Interface mutations in a nanobody designed against a DUF4143 protein

The target is a bacterial DUF4143 domain-containing protein, and the sequence used may cover just one of its domains.

Target sequence: MGHILENVVYLELLRRGYDVFVGKVDELEVDFVAMEPKKTIYYQVAASVRDETTLKRELTPLQKITDHYPKIILTLDEDPEADYEGIRRINVLDWLIGTIE

Starting nanobody: QVQLQESGGGLVQPGGSLRLSCIASGRTSSIDVMGWFRQVPGKERTFVSGILWKSDRTYYVNSVKGRFTISRDRAKNTVYLQMNSLKPEDTAVYYCAADSSSSPEDYWGQGTQVTVSS

Backbone model:
């Protein structure tokens, strides 16, 4: 995962009007928890998750969250959107410019 | 795979301006995001500004918004940081950075010193 990509996603979440926090589940971190009065969304950010070890690492903190709020992995991967039992993996560039949510 | 080279740093008085440049070479077609970080001795590097390479969307931290402008010239594989109304707290080494899906780590330049002092 790239440092520049995390900063861009953070600023985009702020621009969208969310309060943004780092999440913790046990000893694991979730990169961003985006909150507004009636919504919570969990985000992981990575350059790529095509490597299975990296994918598992990004999924694990989200899988441990027991609520039903949306859980999203944002990556530079050009692959079609994926779904891992309700956790979406979507292209971060498309997300940043607003063509997908 | 991608090499980044910064230039344009220097000594300037408060209220002055500088323009930083960062030229990318190598496999530049894989670059998706570029930007600038800065580092004060004894502290971690902090994000300053970023630009999406294809869509031209820009991002700034609050402390530089309205004073700094990031831009790029795709034909020259170059990103710029126009720094206006410089303050002593802008003194730092400025690093160019780039990211792509083909690399697990950001690419970094070697840095250029910016000093704002009376």
């Amino acid at each position: 995962m790239g440092h520049i990509l995390e900063n861009v996603v953070y600023l985009e979440l702020l621009r969208r009007g969310y309060d943004v926090f780092v999440g913790k589940v046990d000893e694991l971190e979730v990169d961003f928890v985006a909150m507004e009065p009636k919504k919570t969304i969990y985000y992981q950010v990575a350059a790529s998750v095509r490597d299975e070890t990296t994918l598992k690492r990004e999924l694990t903190p989200l899988q441990k969250i027991t609520d039903h709020y949306p859980k999203i992995i944002l990556t530079l991967d050009e692959d079609p959107e994926a779904d891992y039992e309700g956790i979406r993996r979507i292209n971060v560039l498309d997300w940043l410019i607003g063509t997908i949510e | 795979q991608v090499q980044l080279q910064e230039s344009g740093g220097g000594l300037v008085q408060p209220g002055g301006s500088l323009r930083l440049s960062c030229i990318a070479s190598g496999r530049t077609s894989s670059i998706d995001v570029m930007g600038w970080f800065r580092q004060v001795p004894g502290k971690e590097r902090t994000f300053v500004s970023g630009i999406l390479w294809k869509s031209d969307r820009t991002y700034y931290v609050n402390s530089v918004k309205g004073r700094f402008t990031i831009s790029r010239d795709r034909a020259k594989n170059t990103v710029y940081l126009q720094m206006n109304s410089l303050k002593p707290e802008d003194t730092a080494v400025y690093y160019c950075a780039a990211d792509s899906s083909s690399s697990p780590e950001d690419y970094w330049g070697q840095g250029t010193q910016v000093t704002v002092s009376s």

The site is largely helical and hydrophobic. One target helix presents I4, N7, V8, L11, E12 and R15, while L76, L93 and L96 extend the surface. Nanobody residues V33, F37 and D99 surround target I4, and framework residue F47 rests on target N7 and L11. The binding loops, CDR1 to CDR3, supply the other contacts. All structures and outcomes described here are computed, and none comes from an experiment.

Each variant is made from and compared with the current lead, initially the starting nanobody. Mutations are always in the nanobody, and target residues are marked as such.

1. With D32->S, S55->F and S100->A, predicted binding is essentially unchanged. In CDR1, S32 keeps the aspartate's contact with target L76 but loses target L93. In CDR2, F55 packs against target I97, which serine only grazed, while A100 in CDR3 stays marginal. Gains and losses may cancel, and the mutations are not kept.

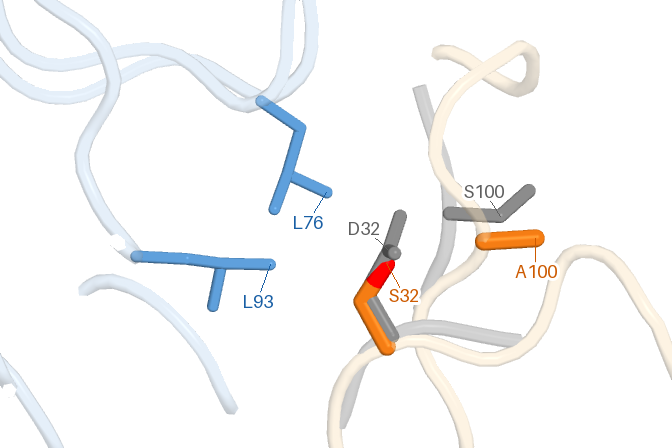
D32->S and S100->A near target L76 and L93, with old side chains gray, new ones orange and target residues blue. In every panel, a dashed line is a polar contact in that particular model; the discussion ignores those that don't recur across predictions.

2. Combining L52->E and D99->F makes predicted affinity much lower. CDR2 residue 52 gives up its hydrophobic contact with target L96 and brings a negative charge near target E78. In CDR3, F99 reaches beyond target I4 to L5, V8 and L76, and the nanobody shifts. Charge repulsion or the bulky ring could be responsible.

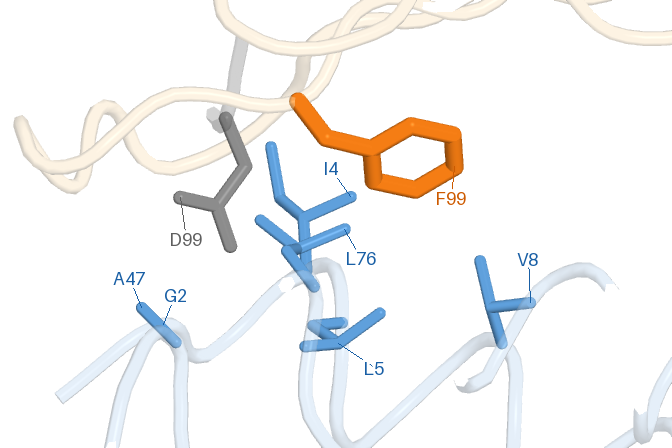
D99->F among target I4, L5, V8 and L76.

3. Predicted binding is greatly reduced by L52->W and D106->N. The tryptophan adds target L5, L76, V92 and L93 to the leucine's contacts. In CDR3, N106 loses the aspartate's hydrogen bond to the target I4 backbone, and elsewhere Y59 parts from target E12. The extra packing may come at the expense of these polar contacts.

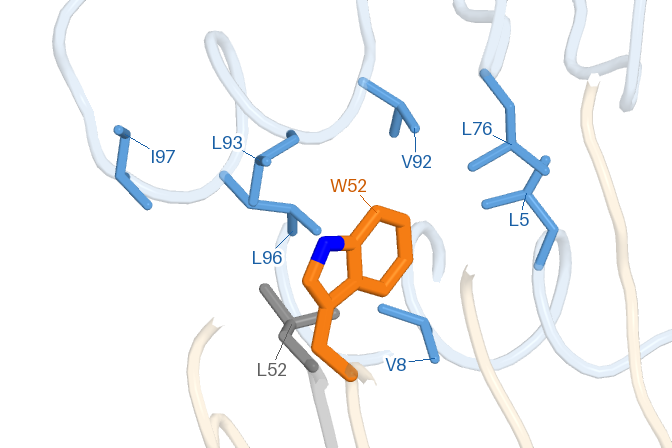
L52->W beside target L5, L76, V92, L93 and L96.

4. The variant R57->V, Y59->N, D106->N has far lower predicted affinity. In the current lead's CDR2, R57 forms a salt bridge with target E12 and bonds to the target L96 backbone, while Y59 covers target V8 and L11 and bonds to target E12. Removing both is plausibly costly, but the variant cannot be placed reliably, so its contacts are unknown.

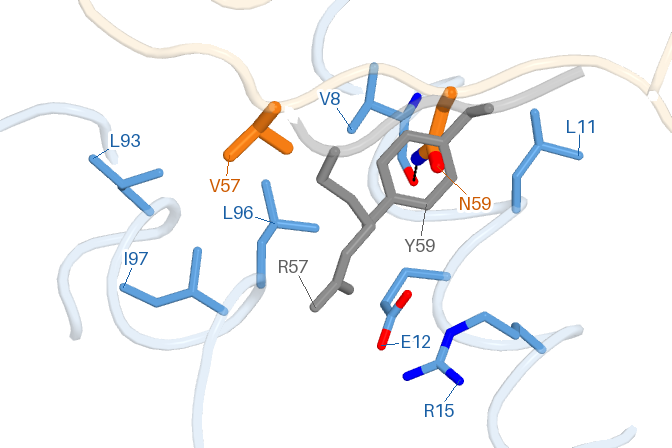
Y59->N and R57->V with target V8, L11, E12, R15 and L96.

5. With G35->L, S103->L and D106->F, predicted binding is reduced. F106 lies against target H3, I4 and N7 but lacks the aspartate's backbone hydrogen bond. Positions 35 in CDR1 and 103 in CDR3 make little contact before or after. The nanobody also sits differently on the target, which makes any single cause hard to assign.

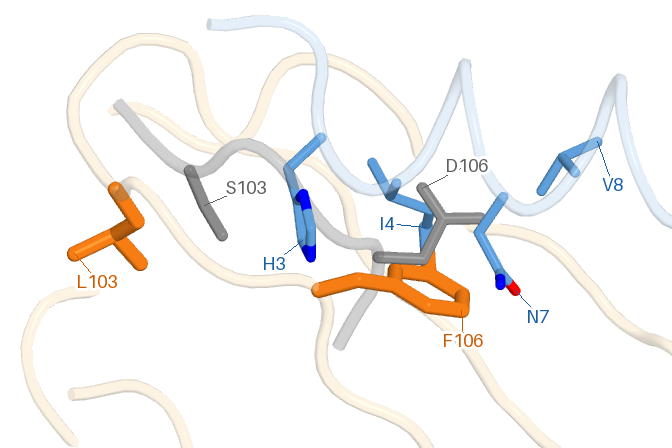
D106->F and S103->L with target H3, I4, N7 and V8, the old nanobody laid onto the new pose.

6. With S55->Y, D99->E and S102->N, predicted affinity is higher, and this variant becomes the current lead. Whereas D99 simply rested against target I4, E99 contacts target H3, I4 and L5 and hydrogen-bonds to the backbone of the last two. The extra methylene probably lets the carboxylate reach the free amide groups at the start of the helix, a favorable place for negative charge. Y55 gains packing against target I97, while residue 102 still has no stable partner. Elsewhere, D106 moves its hydrogen bond to target H3, and R57 loses its salt bridge. No single mutation can be credited.

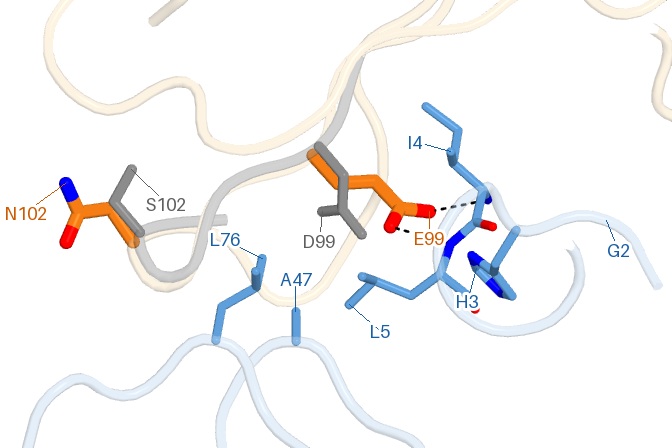
D99->E and S102->N with target H3, I4 and L5.

7. Introducing Y59->L, S100->P and S101->R sharply reduces predicted binding. Leucine still covers target V8 and L11 but has no hydroxyl to bond with target E12. In CDR3, R101 trades target L76 for a salt bridge with target E78, and P100 hardly meets the surface. The new charge pair apparently cannot offset the missing tyrosine or a loop constrained by proline.

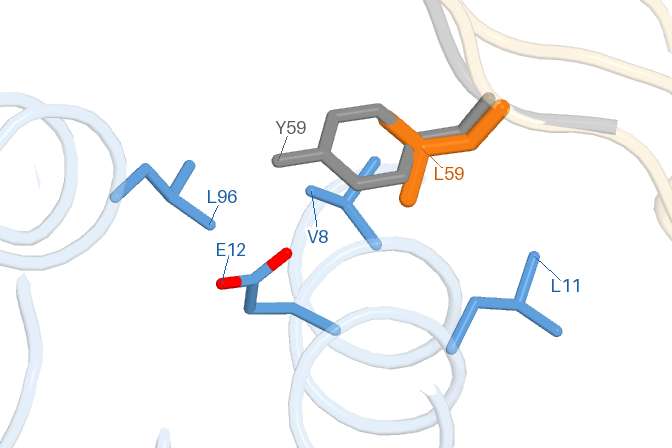
Y59->L facing target V8, L11 and E12.

8. Predicted affinity is much lower with L52->E, S100->L and S101->Q. E52 keeps the leucine's neighbors, target L93 and L96, but a carboxylate between hydrophobic side chains probably pays heavily for shedding water. L100 stays peripheral, Q101 loosens the contact with target L76, and Y59 loses target E12. New hydrogen bonds from N102 to target R50 and E78 do not rescue the variant.

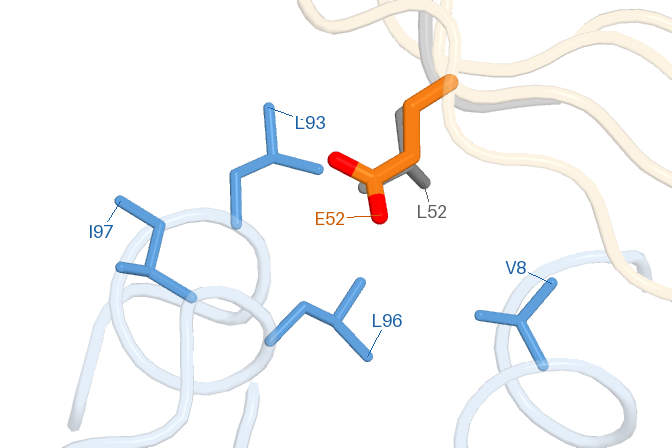
L52->E next to target L93 and L96.

9. The pair A98->W and D106->Q leaves predicted binding about the same, and is not carried forward. CDR3 residue 98 only brushes target I4, whether small or large. Q106 stays against target H3 and moves its hydrogen bond to the target G2 backbone, suggesting that position 106 can do without a charge.

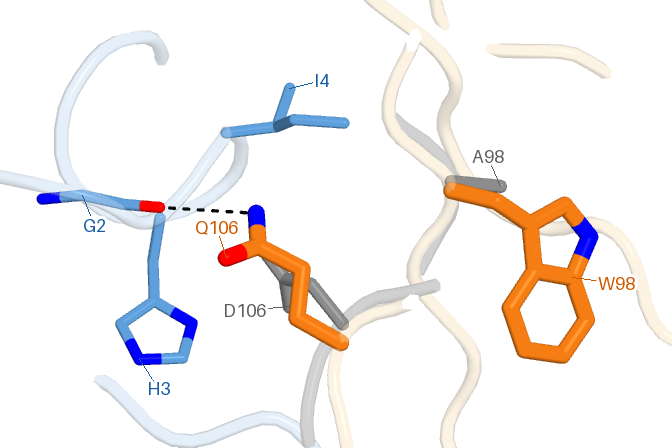
D106->Q and A98->W near target G2, H3 and I4.

10. After R57->K and A97->P, predicted affinity is similar, so the current lead stands. Lysine preserves the bond to the target L96 backbone and forms a salt bridge with target E12, though it too lies near the positive target R15. In CDR3, P97 touches target I4 as alanine did. Both replacements seem to fill the existing roles.

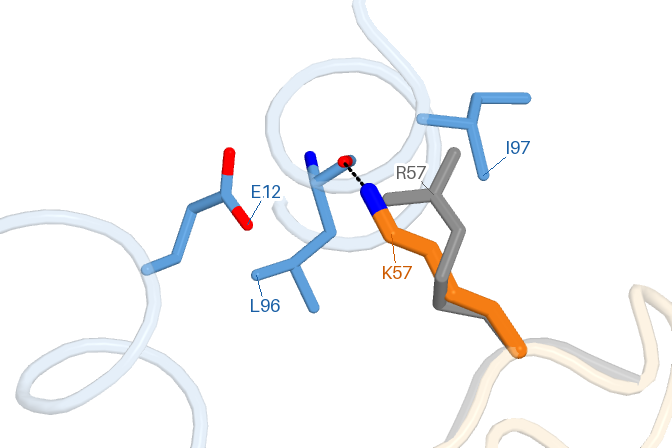
R57->K with target E12, L96 and I97.

11. Y55->N, Y59->W and D106->S together leave predicted binding effectively unchanged, and are set aside. Like tyrosine, W59 offers an aromatic face and a hydrogen-bond donor, keeping target V8, L11 and E12 while adding target L96. S106 still bonds to target H3. N55 largely withdraws from target I97, so that contact appears dispensable here.

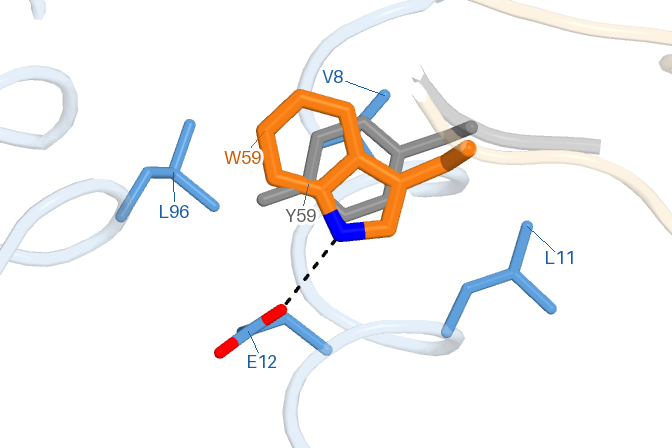
Y59->W against target V8, L11, E12 and L96.

12. For R57->N, Y59->V and A98->L, predicted affinity is far lower. V59 retains target V8 and L11 but loses target E12, and the shorter N57 no longer bonds to the target L96 backbone. L98 remains at the margin. Since position 98 accepted tryptophan in variant 9, the two CDR2 losses are the likelier cause.

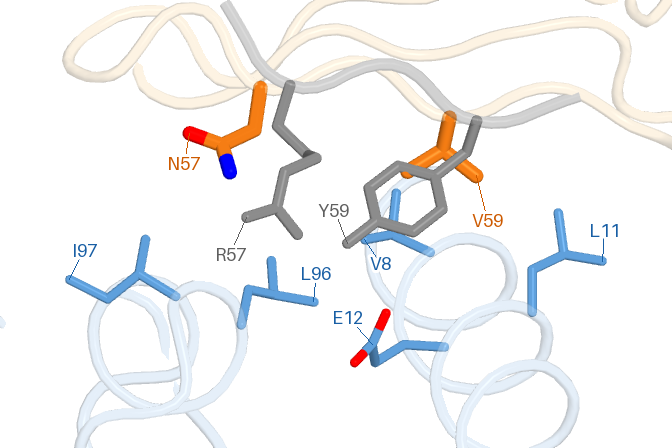
Y59->V and R57->N with target V8, L11, E12 and L96.

13. Predicted binding is strongly reduced by E99->W, S100->I and S101->Q. W99 spreads over target G2, I4, L5, A47 and L76 but forfeits both of the glutamate's backbone hydrogen bonds. Q101 leaves target L76, which I100 only skims. A broader hydrophobic contact seems a poor substitute for capping the helix, although the neighboring mutations may contribute.

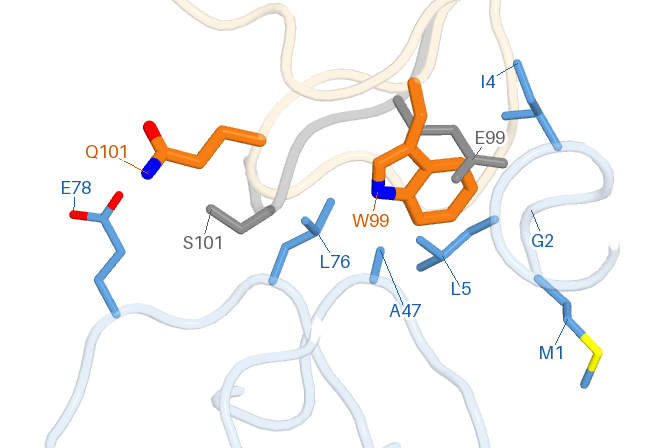
E99->W and S101->Q with target I4, L5, A47, L76 and E78.

14. The combination Y55->I, Y59->R and S101->P gives much lower predicted affinity. R59 forms a salt bridge with target E12, but loses the tyrosine's packing against target L11 and approaches the like charge of target R15. I55 touches target L93 as well as I97, and P101 keeps target L76. The exchange at 59 is a plausible cause, though proline could also strain CDR3.

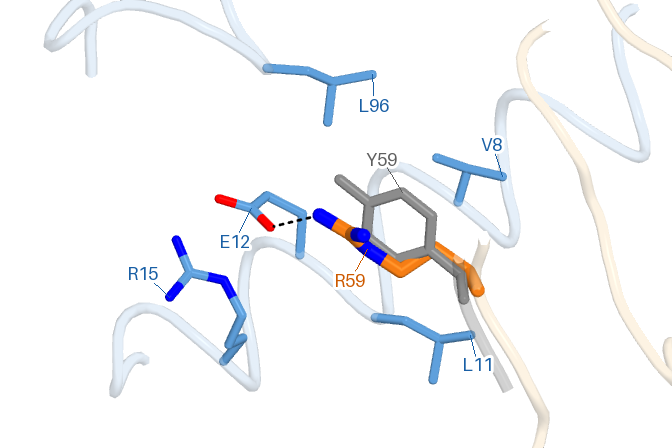
Y59->R near target V8, L11, E12 and R15.

15. With Y55->R, E99->Y and D106->S, predicted binding is greatly reduced. R55 gains a salt bridge with target D94. Y99 lies against target I4, L5, A47 and L76 without the glutamate's backbone bonds, and S106 loses the bond to target H3. Because variant 11 tolerated S106, suspicion falls mainly on the ring at 99.

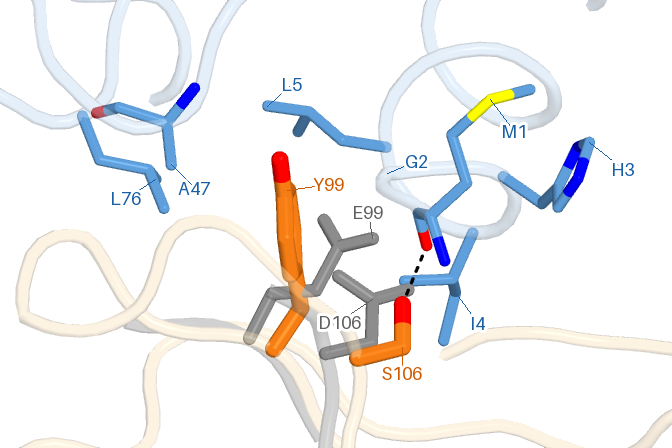
E99->Y and D106->S with target H3, I4, L5, A47 and L76.

16. S100->L with E105->D improves predicted binding, and this variant becomes the current lead. The mutated residues' own contacts do not explain the gain: position 100 still only grazes target L76, and 105, also in CDR3, has no persistent partner in either form. Nearby, however, S101 moves from target L76 to E78, and N102 gains packing and a hydrogen bond with target R50. The mutations may act by reshaping the loop, a reading supported by the same N102 contact in variant 8, which also carried L100.

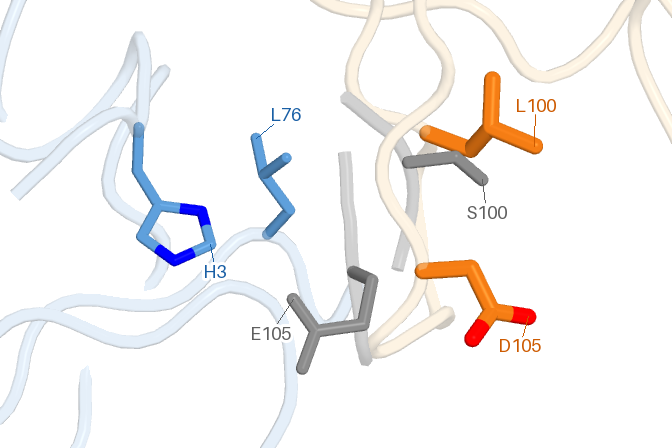
S100->L and E105->D with target H3 and L76.

17. Predicted affinity is much lower for V33->I, L52->T and Y59->T. In CDR1, I33 adds target V8, but T52 loses target L96 and T59 loses target E12. N102 also gives up hydrogen bonds to target L76 and E78. The two threonines are probably too short to do the work of leucine and tyrosine.

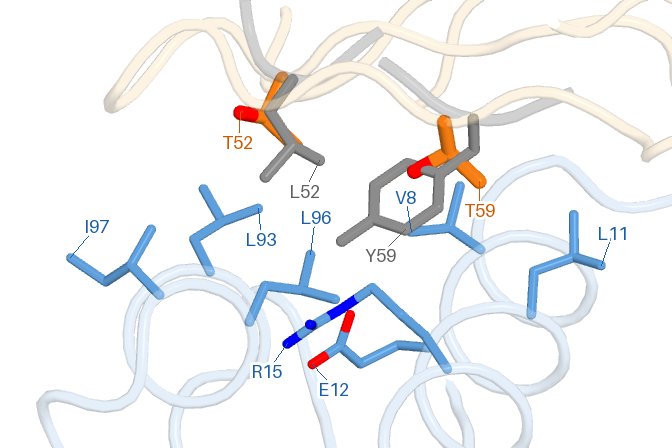
Y59->T and L52->T with target V8, L11, E12, L93 and L96.

18. Pairing G35->N with Y55->F severely reduces predicted binding. In the current lead, G35 lies just within reach of target I4, and Y55 rests on target L93 and I97. No dependable arrangement emerges for the variant, so new contacts cannot be read. Phenylalanine at 55 was tolerated in variant 1, which hints that position 35 has little room for a side chain.

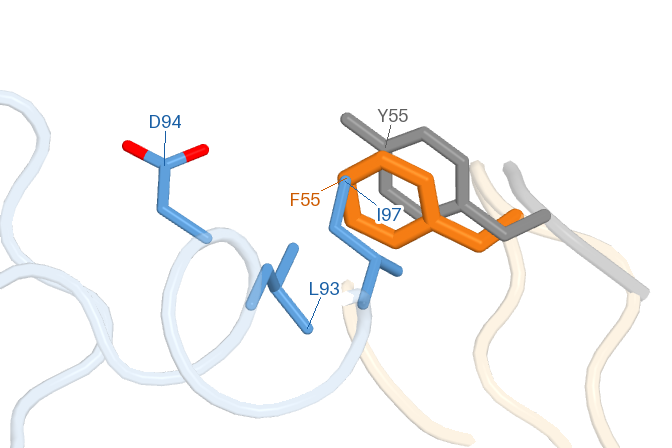
Y55->F with target L93, D94 and I97, the variant laid onto the earlier design's pose.

The best design overall is variant 16, with higher predicted affinity than the starting nanobody. It carries S55->Y, D99->E and S102->N from variant 6, together with S100->L and E105->D.

Final nanobody: QVQLQESGGGLVQPGGSLRLSCIASGRTSSIDVMGWFRQVPGKERTFVSGILWKYDRTYYVNSVKGRFTISRDRAKNTVYLQMNSLKPEDTAVYYCAAELSNSPDDYWGQGTQVTVSS

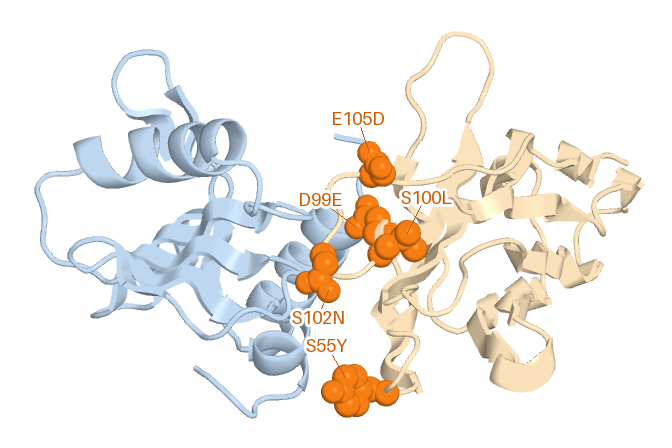
The whole final complex, with the target pale blue, the nanobody pale orange and side chains that differ from the start as orange spheres.

Against this target, the predictions favor hydrophobic cover combined with well-placed hydrogen bonds. Nanobody V33, F37, F47 and A97 enclose target I4, while glutamate at 99 caps the start of that helix. Position 59 is best served by an aromatic donor, tyrosine or tryptophan, that covers target V8 and L11 and bonds to target E12. Leucine at 52 suits target L93 and L96, and arginine or lysine at 57 reaches the target L96 backbone. The favored CDR3 lets N102 bond to target R50, L76 and E78. Positions 55 and 98 appear more permissive, and 106 accepts glutamine or serine when E99 is present.

The predictions disfavor aromatic rings at 99, nonaromatic residues at 59, acidic, bulkier or shorter residues at 52, and replacement of G35. These preferences are inferred from mutations made in combination. Across them, extra packing or a new salt bridge repeatedly fails to preserve predicted binding when the hydrogen bonds of E99 or the aromatic contact at 59 are lost.